Designing a minibinder against a DUF222 domain-containing protein

The target is a DUF222 domain-containing protein from an Acidimicrobiales bacterium, possibly one domain of a longer chain. The site is mostly helical and mixes charged side chains with hydrophobic ones.

Target sequence: MVQVDDIEGAVRGPSDRELVELLQRMAAARAHLLQAEEAAEGAGDVIPARNDAIEEARADVLWAQAQLCTSKRTGRAERDVAAAVAKEKTVLRRFGYSSFKDYLRDRTSTPTADVHLQVARAEYQAAQTDWERAQADMLAARVPTAVVDLTGDAPRSIL

Starting binder, 64 residues: MKKEEIYSLLDRYLPPSRAEFLKKLIEKFKNGKISKQELGRDFAYVAYEEDIDEDVIVKIASLF

A model of the two together, with the target as the first chain:
Amino acid sequence: MVQVDDIEGAVRGPSDRELVELLQRMAAARAHLLQAEEAAEGAGDVIPARNDAIEEARADVLWAQAQLCTSKRTGRAERDVAAAVAKEKTVLRRFGYSSFKDYLRDRTSTPTADVHLQVARAEYQAAQTDWERAQADMLAARVPTAVVDLTGDAPRSIL
Amino acid sequence: MKKEEIYSLLDRYLPPSRAEFLKKLIEKFKNGKISKQELGRDFAYVAYEEDIDEDVIVKIASLF
Repeated sequence: MVQVDDIEGAVRGPSDRELVELLQRMAAARAHLLQAEEAAEGAGDVIPARNDAIEEARADVLWAQAQLCTSKRTGRAERDVAAAVAKEKTVLRRFGYSSFKDYLRDRTSTPTADVHLQVARAEYQAAQTDWERAQADMLAARVPTAVVDLTGDAPRSIL
Repeated sequence: MKKEEIYSLLDRYLPPSRAEFLKKLIEKFKNGKISKQELGRDFAYVAYEEDIDEDVIVKIASLF
């Protein structure tokens, strides 16, 4: 005779403790996201178009340099690097910076909040996805007995 | 793409949290969820903020 534990073992849903931990993780990530949003506003947020233009120009320089490093046609690759460097210099001057390092120093006083915001958003999305997956697993596992458990467990009814 | 070599260099030159962030970003790029330009922006920002030698930065980028 197969024990009830075997049936419960075949039900792969998360435990109540795991559900509570996932909800706590999601709540903590939400709180960190709100803090990051508030910090980004309090830092006197920089113009996103400026940041995008400068960082895109730096990325173009980086990719041109990477291509030169691996290219057998070094003349063309060297001209591509020079063109990307010239474009970056023009973009930096447009926004009042002499170099990418100069921009990065200024951005670091503000962009730490922006990077924190990006990380907080990613962590909240991951926690939300994990919660949704656990909730789906719980529902799939509990179809035969779900009525009593669903009415008694507030975390599973939070959507 | 030389994934193992890239990840080894990231682990060597970056704090674990920064290395993990960039690894997840690279996975998004492989899955078509972000562009090469978006990868380059975030990689350059983190690498230069961590004051990694430019030769190393370019070497890692060349492995893509």

Every structure and effect reported here comes from computer prediction rather than measurement. Each variant is made from the reference, the best design so far, and compared with it. Mutations always refer to the binder.

Q: Would E49Q, in helix 3, be a step backward for this binder?

A: No, it is a predicted step forward. The glutamate only grazes target L104 and T108, whereas the glutamine rests against T108. A neutral amide may settle there more easily, though the change in contact is small. This variant becomes the reference.

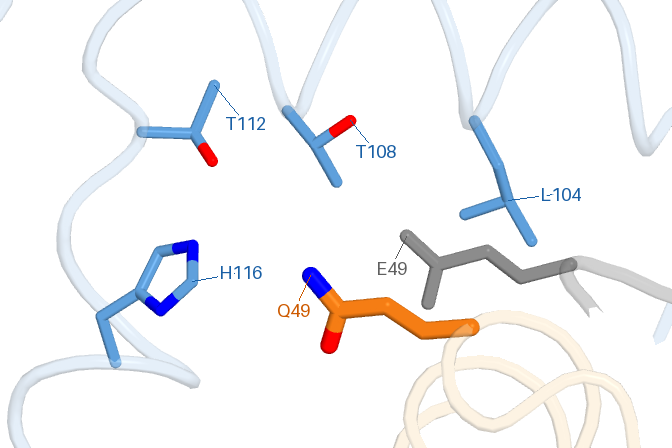
E49Q near target L104 and T108, with the old side chain gray, the new one orange and target residues blue. In every panel, a dashed line is a polar contact in that particular model; the discussion ignores those that don't recur across predictions.

Q: If Q37L were made in helix 3, would binding suffer?

A: Yes, predicted binding would suffer. The glutamine hydrogen-bonds to target D60 and the backbone of E56, while leucine can only lie against E56. Binder E54 also loses its hydrogen bond to target Q65. A hydrocarbon side chain may be a poor match for this acidic patch.

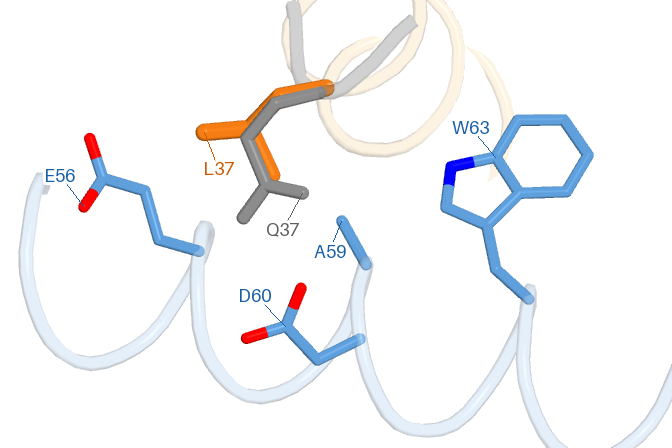
Q37L with target E56, A59, D60 and W63.

Q: Is Y48L, in helix 3, harmful or helpful to the complex?

A: Very harmful, the prediction says. The tyrosine lies against target R58 and F100 and hydrogen-bonds to R58. Leucine touches F100 and L104 but gives up R58, and binder Q37 loses its hydrogen bonds too. The site seems to favor a ring that also carries a polar tip.

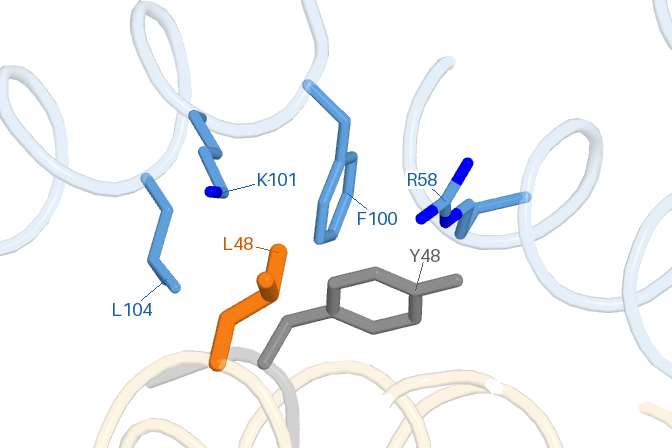
Y48L with target R58, F100, K101 and L104.

Q: Could R41D, in helix 3, cost the binder some of its grip?

A: Yes, the predicted grip loosens greatly. The arginine lies along target D52, E55 and E56, forming salt bridges with D52 and E55. With aspartate, no reliable placement of the binder emerges. Losing those bridges to a short acidic side chain is a plausible cause.

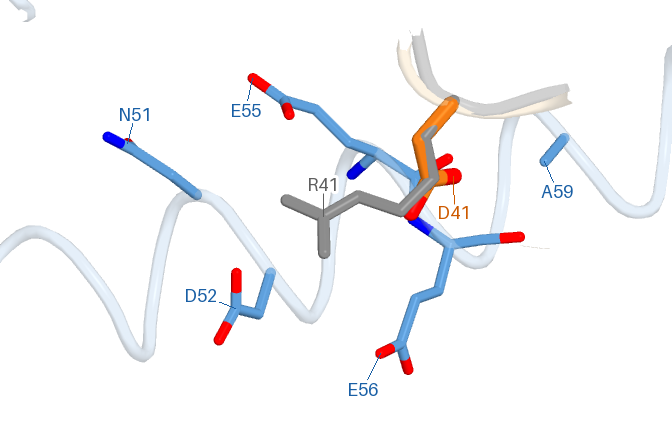
R41D laid onto the earlier design's pose, with target D52, E55 and E56.

Q: Compared with the reference, does A61R in helix 4 improve binding?

A: No, predicted binding declines sharply. The alanine sits against target L62, and the arginine variant has no dependable binding position. A charged group is probably costly to bury beside that hydrophobic side chain.

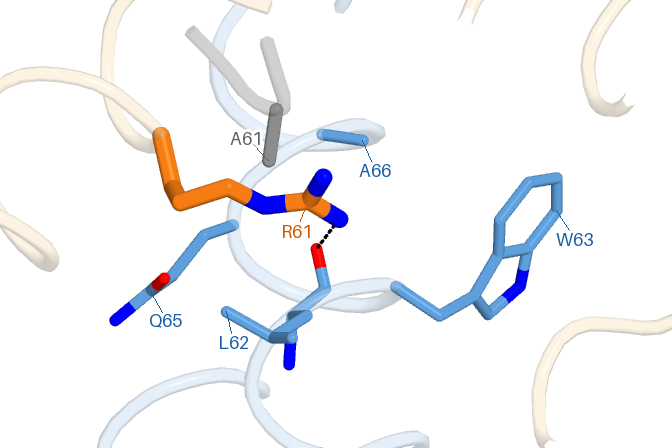
A61R with target L62, W63, Q65 and A66.

Q: Would E20F, in helix 2, set the binder back?

A: Yes, predicted binding worsens. Neither the glutamate nor the phenylalanine keeps a consistent contact with the target, so the contacts do not explain the loss.

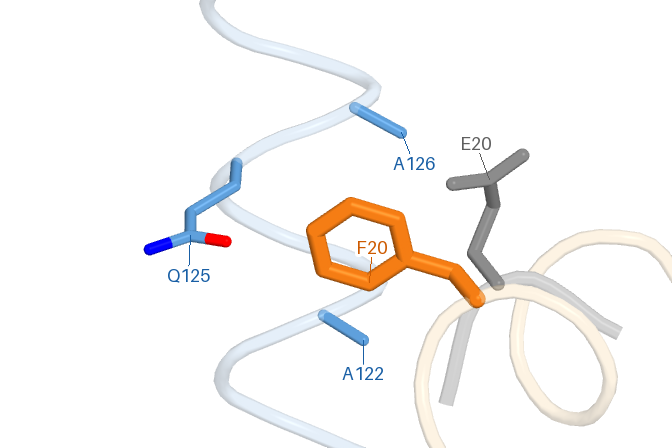
E20F with target A122, Q125 and A126.

Q: If F43Q were made in helix 3, would binding suffer?

A: Yes, it is predicted to suffer badly. The phenylalanine presses against target L62, and with glutamine the binder's placement becomes uncertain. A polar amide is probably a poor substitute for the ring's hydrophobic surface.

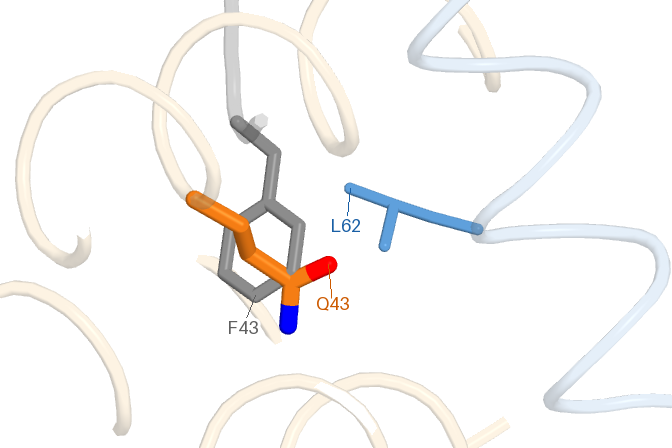
F43Q with target L62.

Q: Is R18K, in helix 2, harmful or helpful?

A: Harmful in the prediction, although the charge is kept. Neither residue touches the target consistently here. Elsewhere, binder Y45 gains a hydrogen bond to target R107, but binder Q37 loses its hydrogen bonds and binder R41 its salt bridge to target E55. The effect may therefore be indirect.

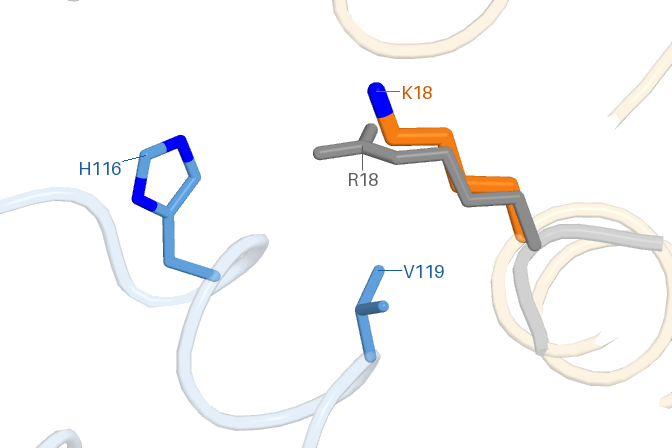
R18K with target H116 and V119.

Q: Could R41I loosen the binder's hold?

A: Yes, the modelled hold is far weaker. Isoleucine touches only target E55 and cannot form arginine's salt bridges. Binder Y48 also loses its hydrogen bond to target R58, and binder F43 leaves target L62. New contacts, such as binder A44 against target F100, apparently do not compensate.

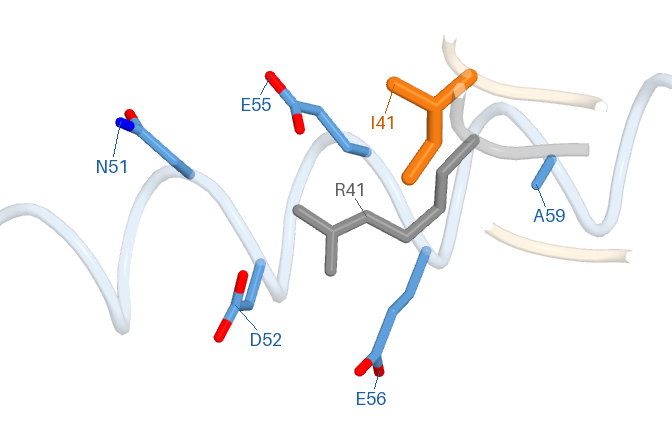
R41I with target D52, E55 and E56.

Q: Does R41T/E54S, spanning helices 3 and 4, bind better than the reference?

A: No, predicted binding falls steeply. In the reference, binder R41 pairs with target D52 and E55, while binder E54 forms a salt bridge with target R58 and a hydrogen bond with Q65. The variant has short, neutral side chains at both places and no trustworthy pose. The loss cannot be divided between the mutations.

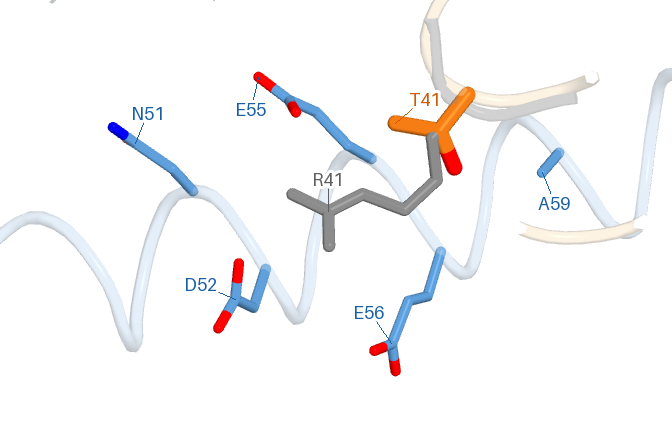
R41T laid onto the earlier design's pose, with target D52, E55 and E56.

Q: Would K30A/A61F, in helices 2 and 4, be a step backward?

A: No, a step forward in predicted binding. Position 30 has no regular target contact before or after. At 61, alanine touches target L62, while phenylalanine reaches both L62 and W63, and binder I57 now meets L62 too. Binder K36 and Q37 lose their hydrogen bonds, so those are apparently dispensable.

Fuller hydrophobic packing is a plausible reason for the gain, though neither mutation is tested alone. It also suggests that arginine's trouble at 61 is more than size. Both mutations enter the reference.

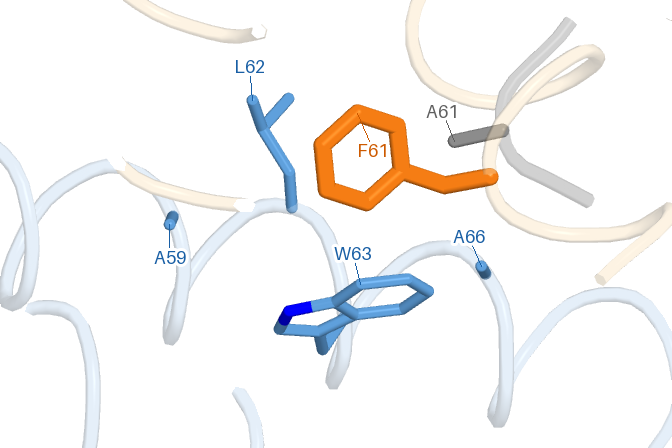
A61F with target A59, L62, W63 and A66.

Q: If R41M were made, would binding suffer?

A: Yes, predicted binding would suffer heavily. Methionine lies along target D52, E55 and E56 just as arginine does, but the salt bridge to D52 is gone. Length and packing alone seem insufficient on this acidic surface.

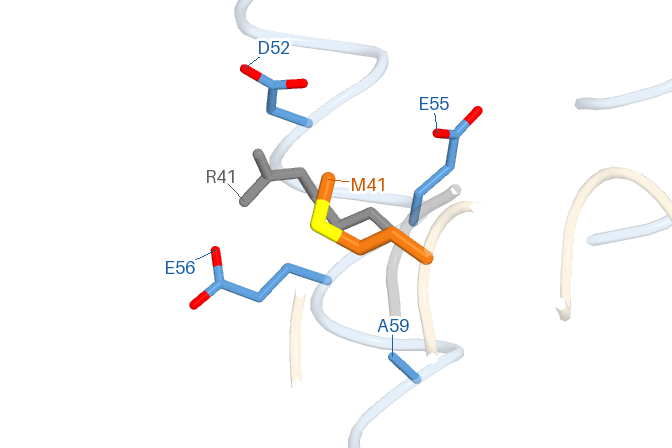
R41M with target D52, E55 and E56.

Q: Is Q49E, which restores the starting residue, harmful or helpful?

A: Neither; the prediction is roughly neutral. The glutamine now only brushes target L104, and the glutamate brushes L104 and T108. The earlier advantage of glutamine does not show in this setting, perhaps because the position is peripheral. The reference keeps Q49.

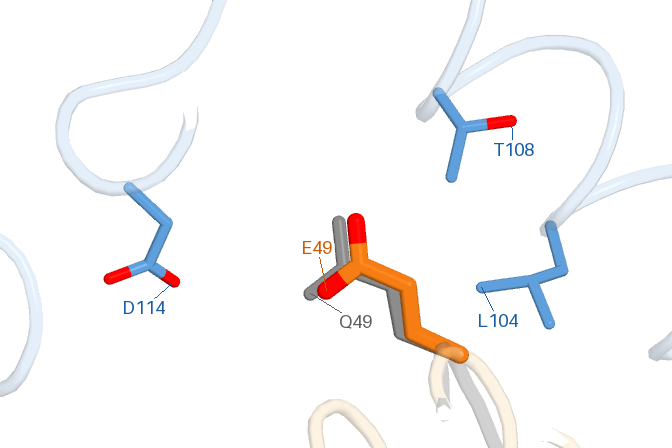
Q49E with target L104, T108 and D114, the old binder laid onto the new pose.

Q: Could V58F, in helix 4, cost the binder some grip?

A: Yes, a great deal of its predicted grip. The valine fits against target Q65 and A66, while phenylalanine meets L62 and Q65. Binder S62 shifts from target A66 to C69, and binder R41 no longer rests on target D52. The larger ring may push the binder out of its preferred seat.

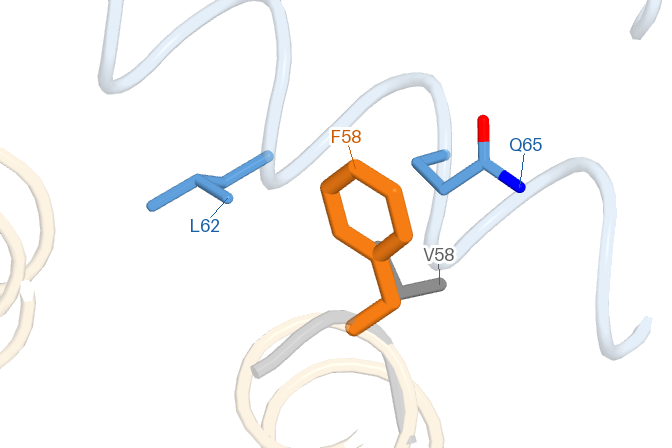
V58F with target L62 and Q65, the old binder laid onto the new pose.

Q: Compared with the reference, does K36M/Q37H in helix 3 improve binding?

A: No, computed binding declines a long way. Methionine lies on target W63 as lysine does. Histidine keeps glutamine's contact with target E56 and adds a hydrogen bond to D60. These contacts do not account for the drop, and neither mutation can be singled out.

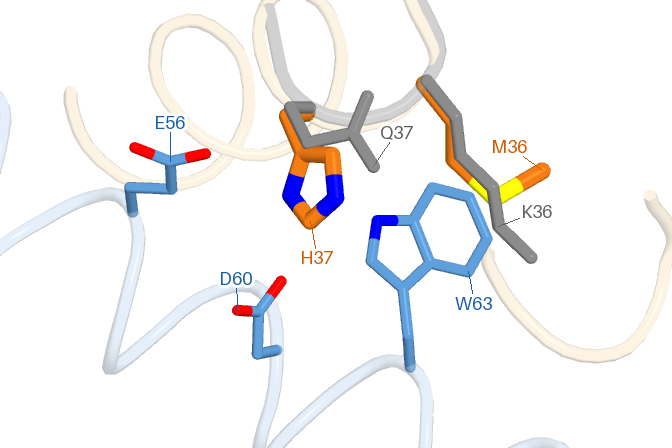
K36M/Q37H with target E56, D60 and W63, the old binder laid onto the new pose.

Q: Would Q37S/R41E be a step backward?

A: Yes, predicted binding worsens. Serine hardly reaches target E56, where glutamine rests. Glutamate at 41 still touches target E55 and E56, but trades the salt bridge for a negative charge close to D52 and E56. Repulsion may contribute, yet the drop is smaller than with the neutral replacements at 41, so charge alone does not explain its size.

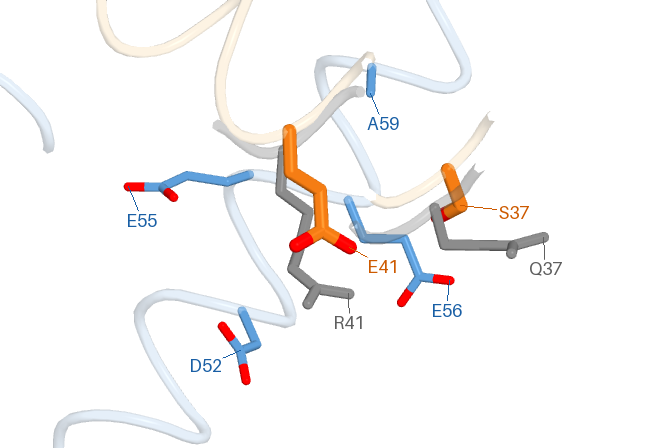
Q37S/R41E with target D52, E55, E56 and A59.

Q: If R41H/Q49W were made, would binding suffer?

A: Yes, severely, according to the prediction. The reference pairs binder R41 with target D52, while binder Q49 just skims target L104. The variant finds no convincing pose. Histidine is shorter than arginine and mostly uncharged, which fits the other losses at 41, but the bulky tryptophan could also contribute.

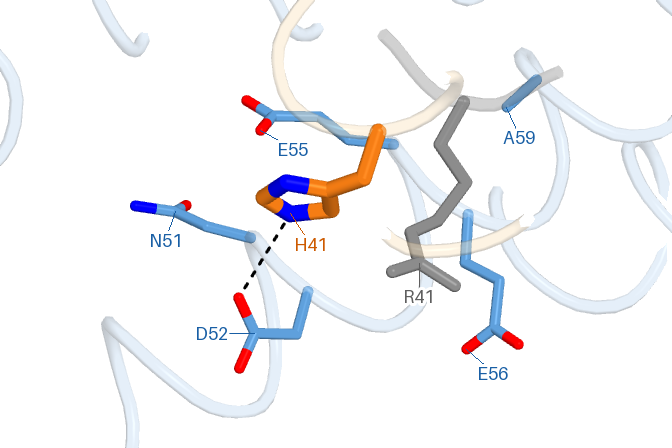
R41H with target D52, E55 and E56.

Q: Is Y45V, in helix 3, harmful or helpful?

A: Helpful to predicted binding. The tyrosine lies against target E55, L104 and R107, and valine keeps E55 and L104 while giving up R107. A compact hydrophobic side chain may fit this spot more comfortably, though the contacts alone do not show why. This variant becomes the reference.

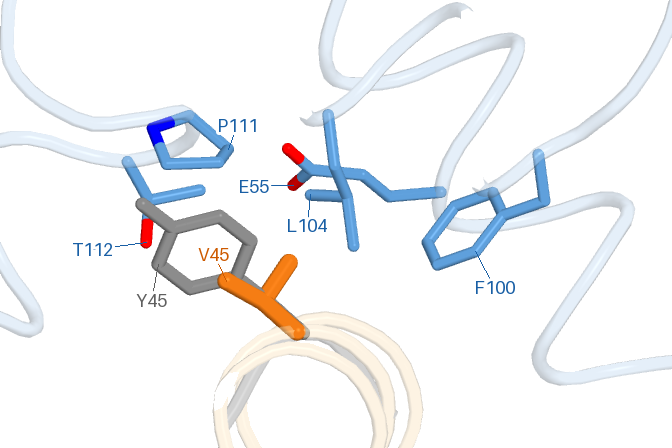
Y45V with target E55, F100 and L104, the old binder laid onto the new pose.

Q: Could K59Y, in helix 4, weaken the grip?

A: No, the predicted grip stays about as before. Neither lysine nor tyrosine makes a lasting contact with the target, which fits the lack of effect. The reference keeps K59.

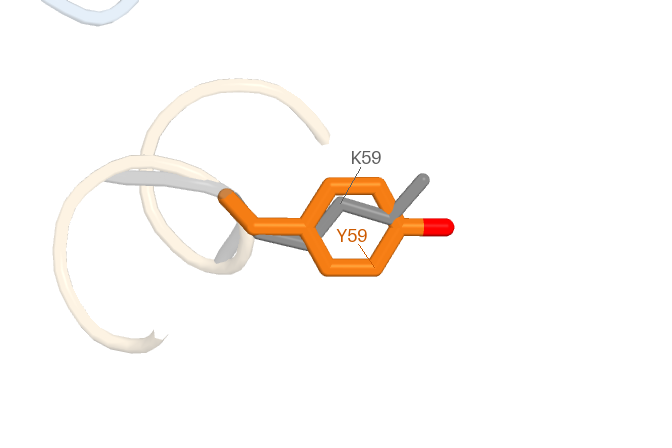
K59Y, with no target residue close enough to be drawn.

The best design overall carries K30A/Y45V/E49Q/A61F. It is predicted to bind far better than the start, and its interface is modelled with confidence.

Final binder: MKKEEIYSLLDRYLPPSRAEFLKKLIEKFANGKISKQELGRDFAVVAYQEDIDEDVIVKIFSLF

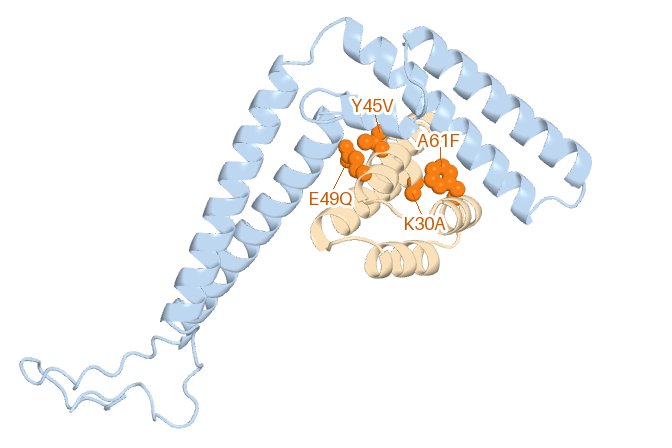
The whole final complex, with the target pale blue, the binder pale orange and the side chains that differ from the start as orange spheres.

The predictions favor a binder whose helices 3 and 4 combine charge pairing with hydrophobic packing. The clearest preference is arginine at binder position 41, facing target D52, E55 and E56; every variant that replaces it fares worse. Tyrosine is favored at binder 48, where it meets target R58 and F100. Binder E54 and D51 pair with target R58 and K101 in the final model, though neither is tested alone.

Around target L62 and W63, the predictions favor hydrophobic side chains. Binder F61, introduced together with K30A, covers both, with binder I57 on L62 and binder L39, F64 and K36 on W63. Binder F43 is worth keeping, although it is not among the final contacts. Valine does better than an aromatic ring at binder 45 and 58, and glutamine remains the preferred residue at 37. In helix 2, binder S17, R18 and F21 lie against target E123, V119 and Q118.

The predictions argue against glutamine at binder 43, arginine at 61, leucine at 37 or 48, and phenylalanine at 58. Positions 49 and 59 look more tolerant, but the losses with R18K and E20F show that a residue without a consistent target contact is not necessarily free to change.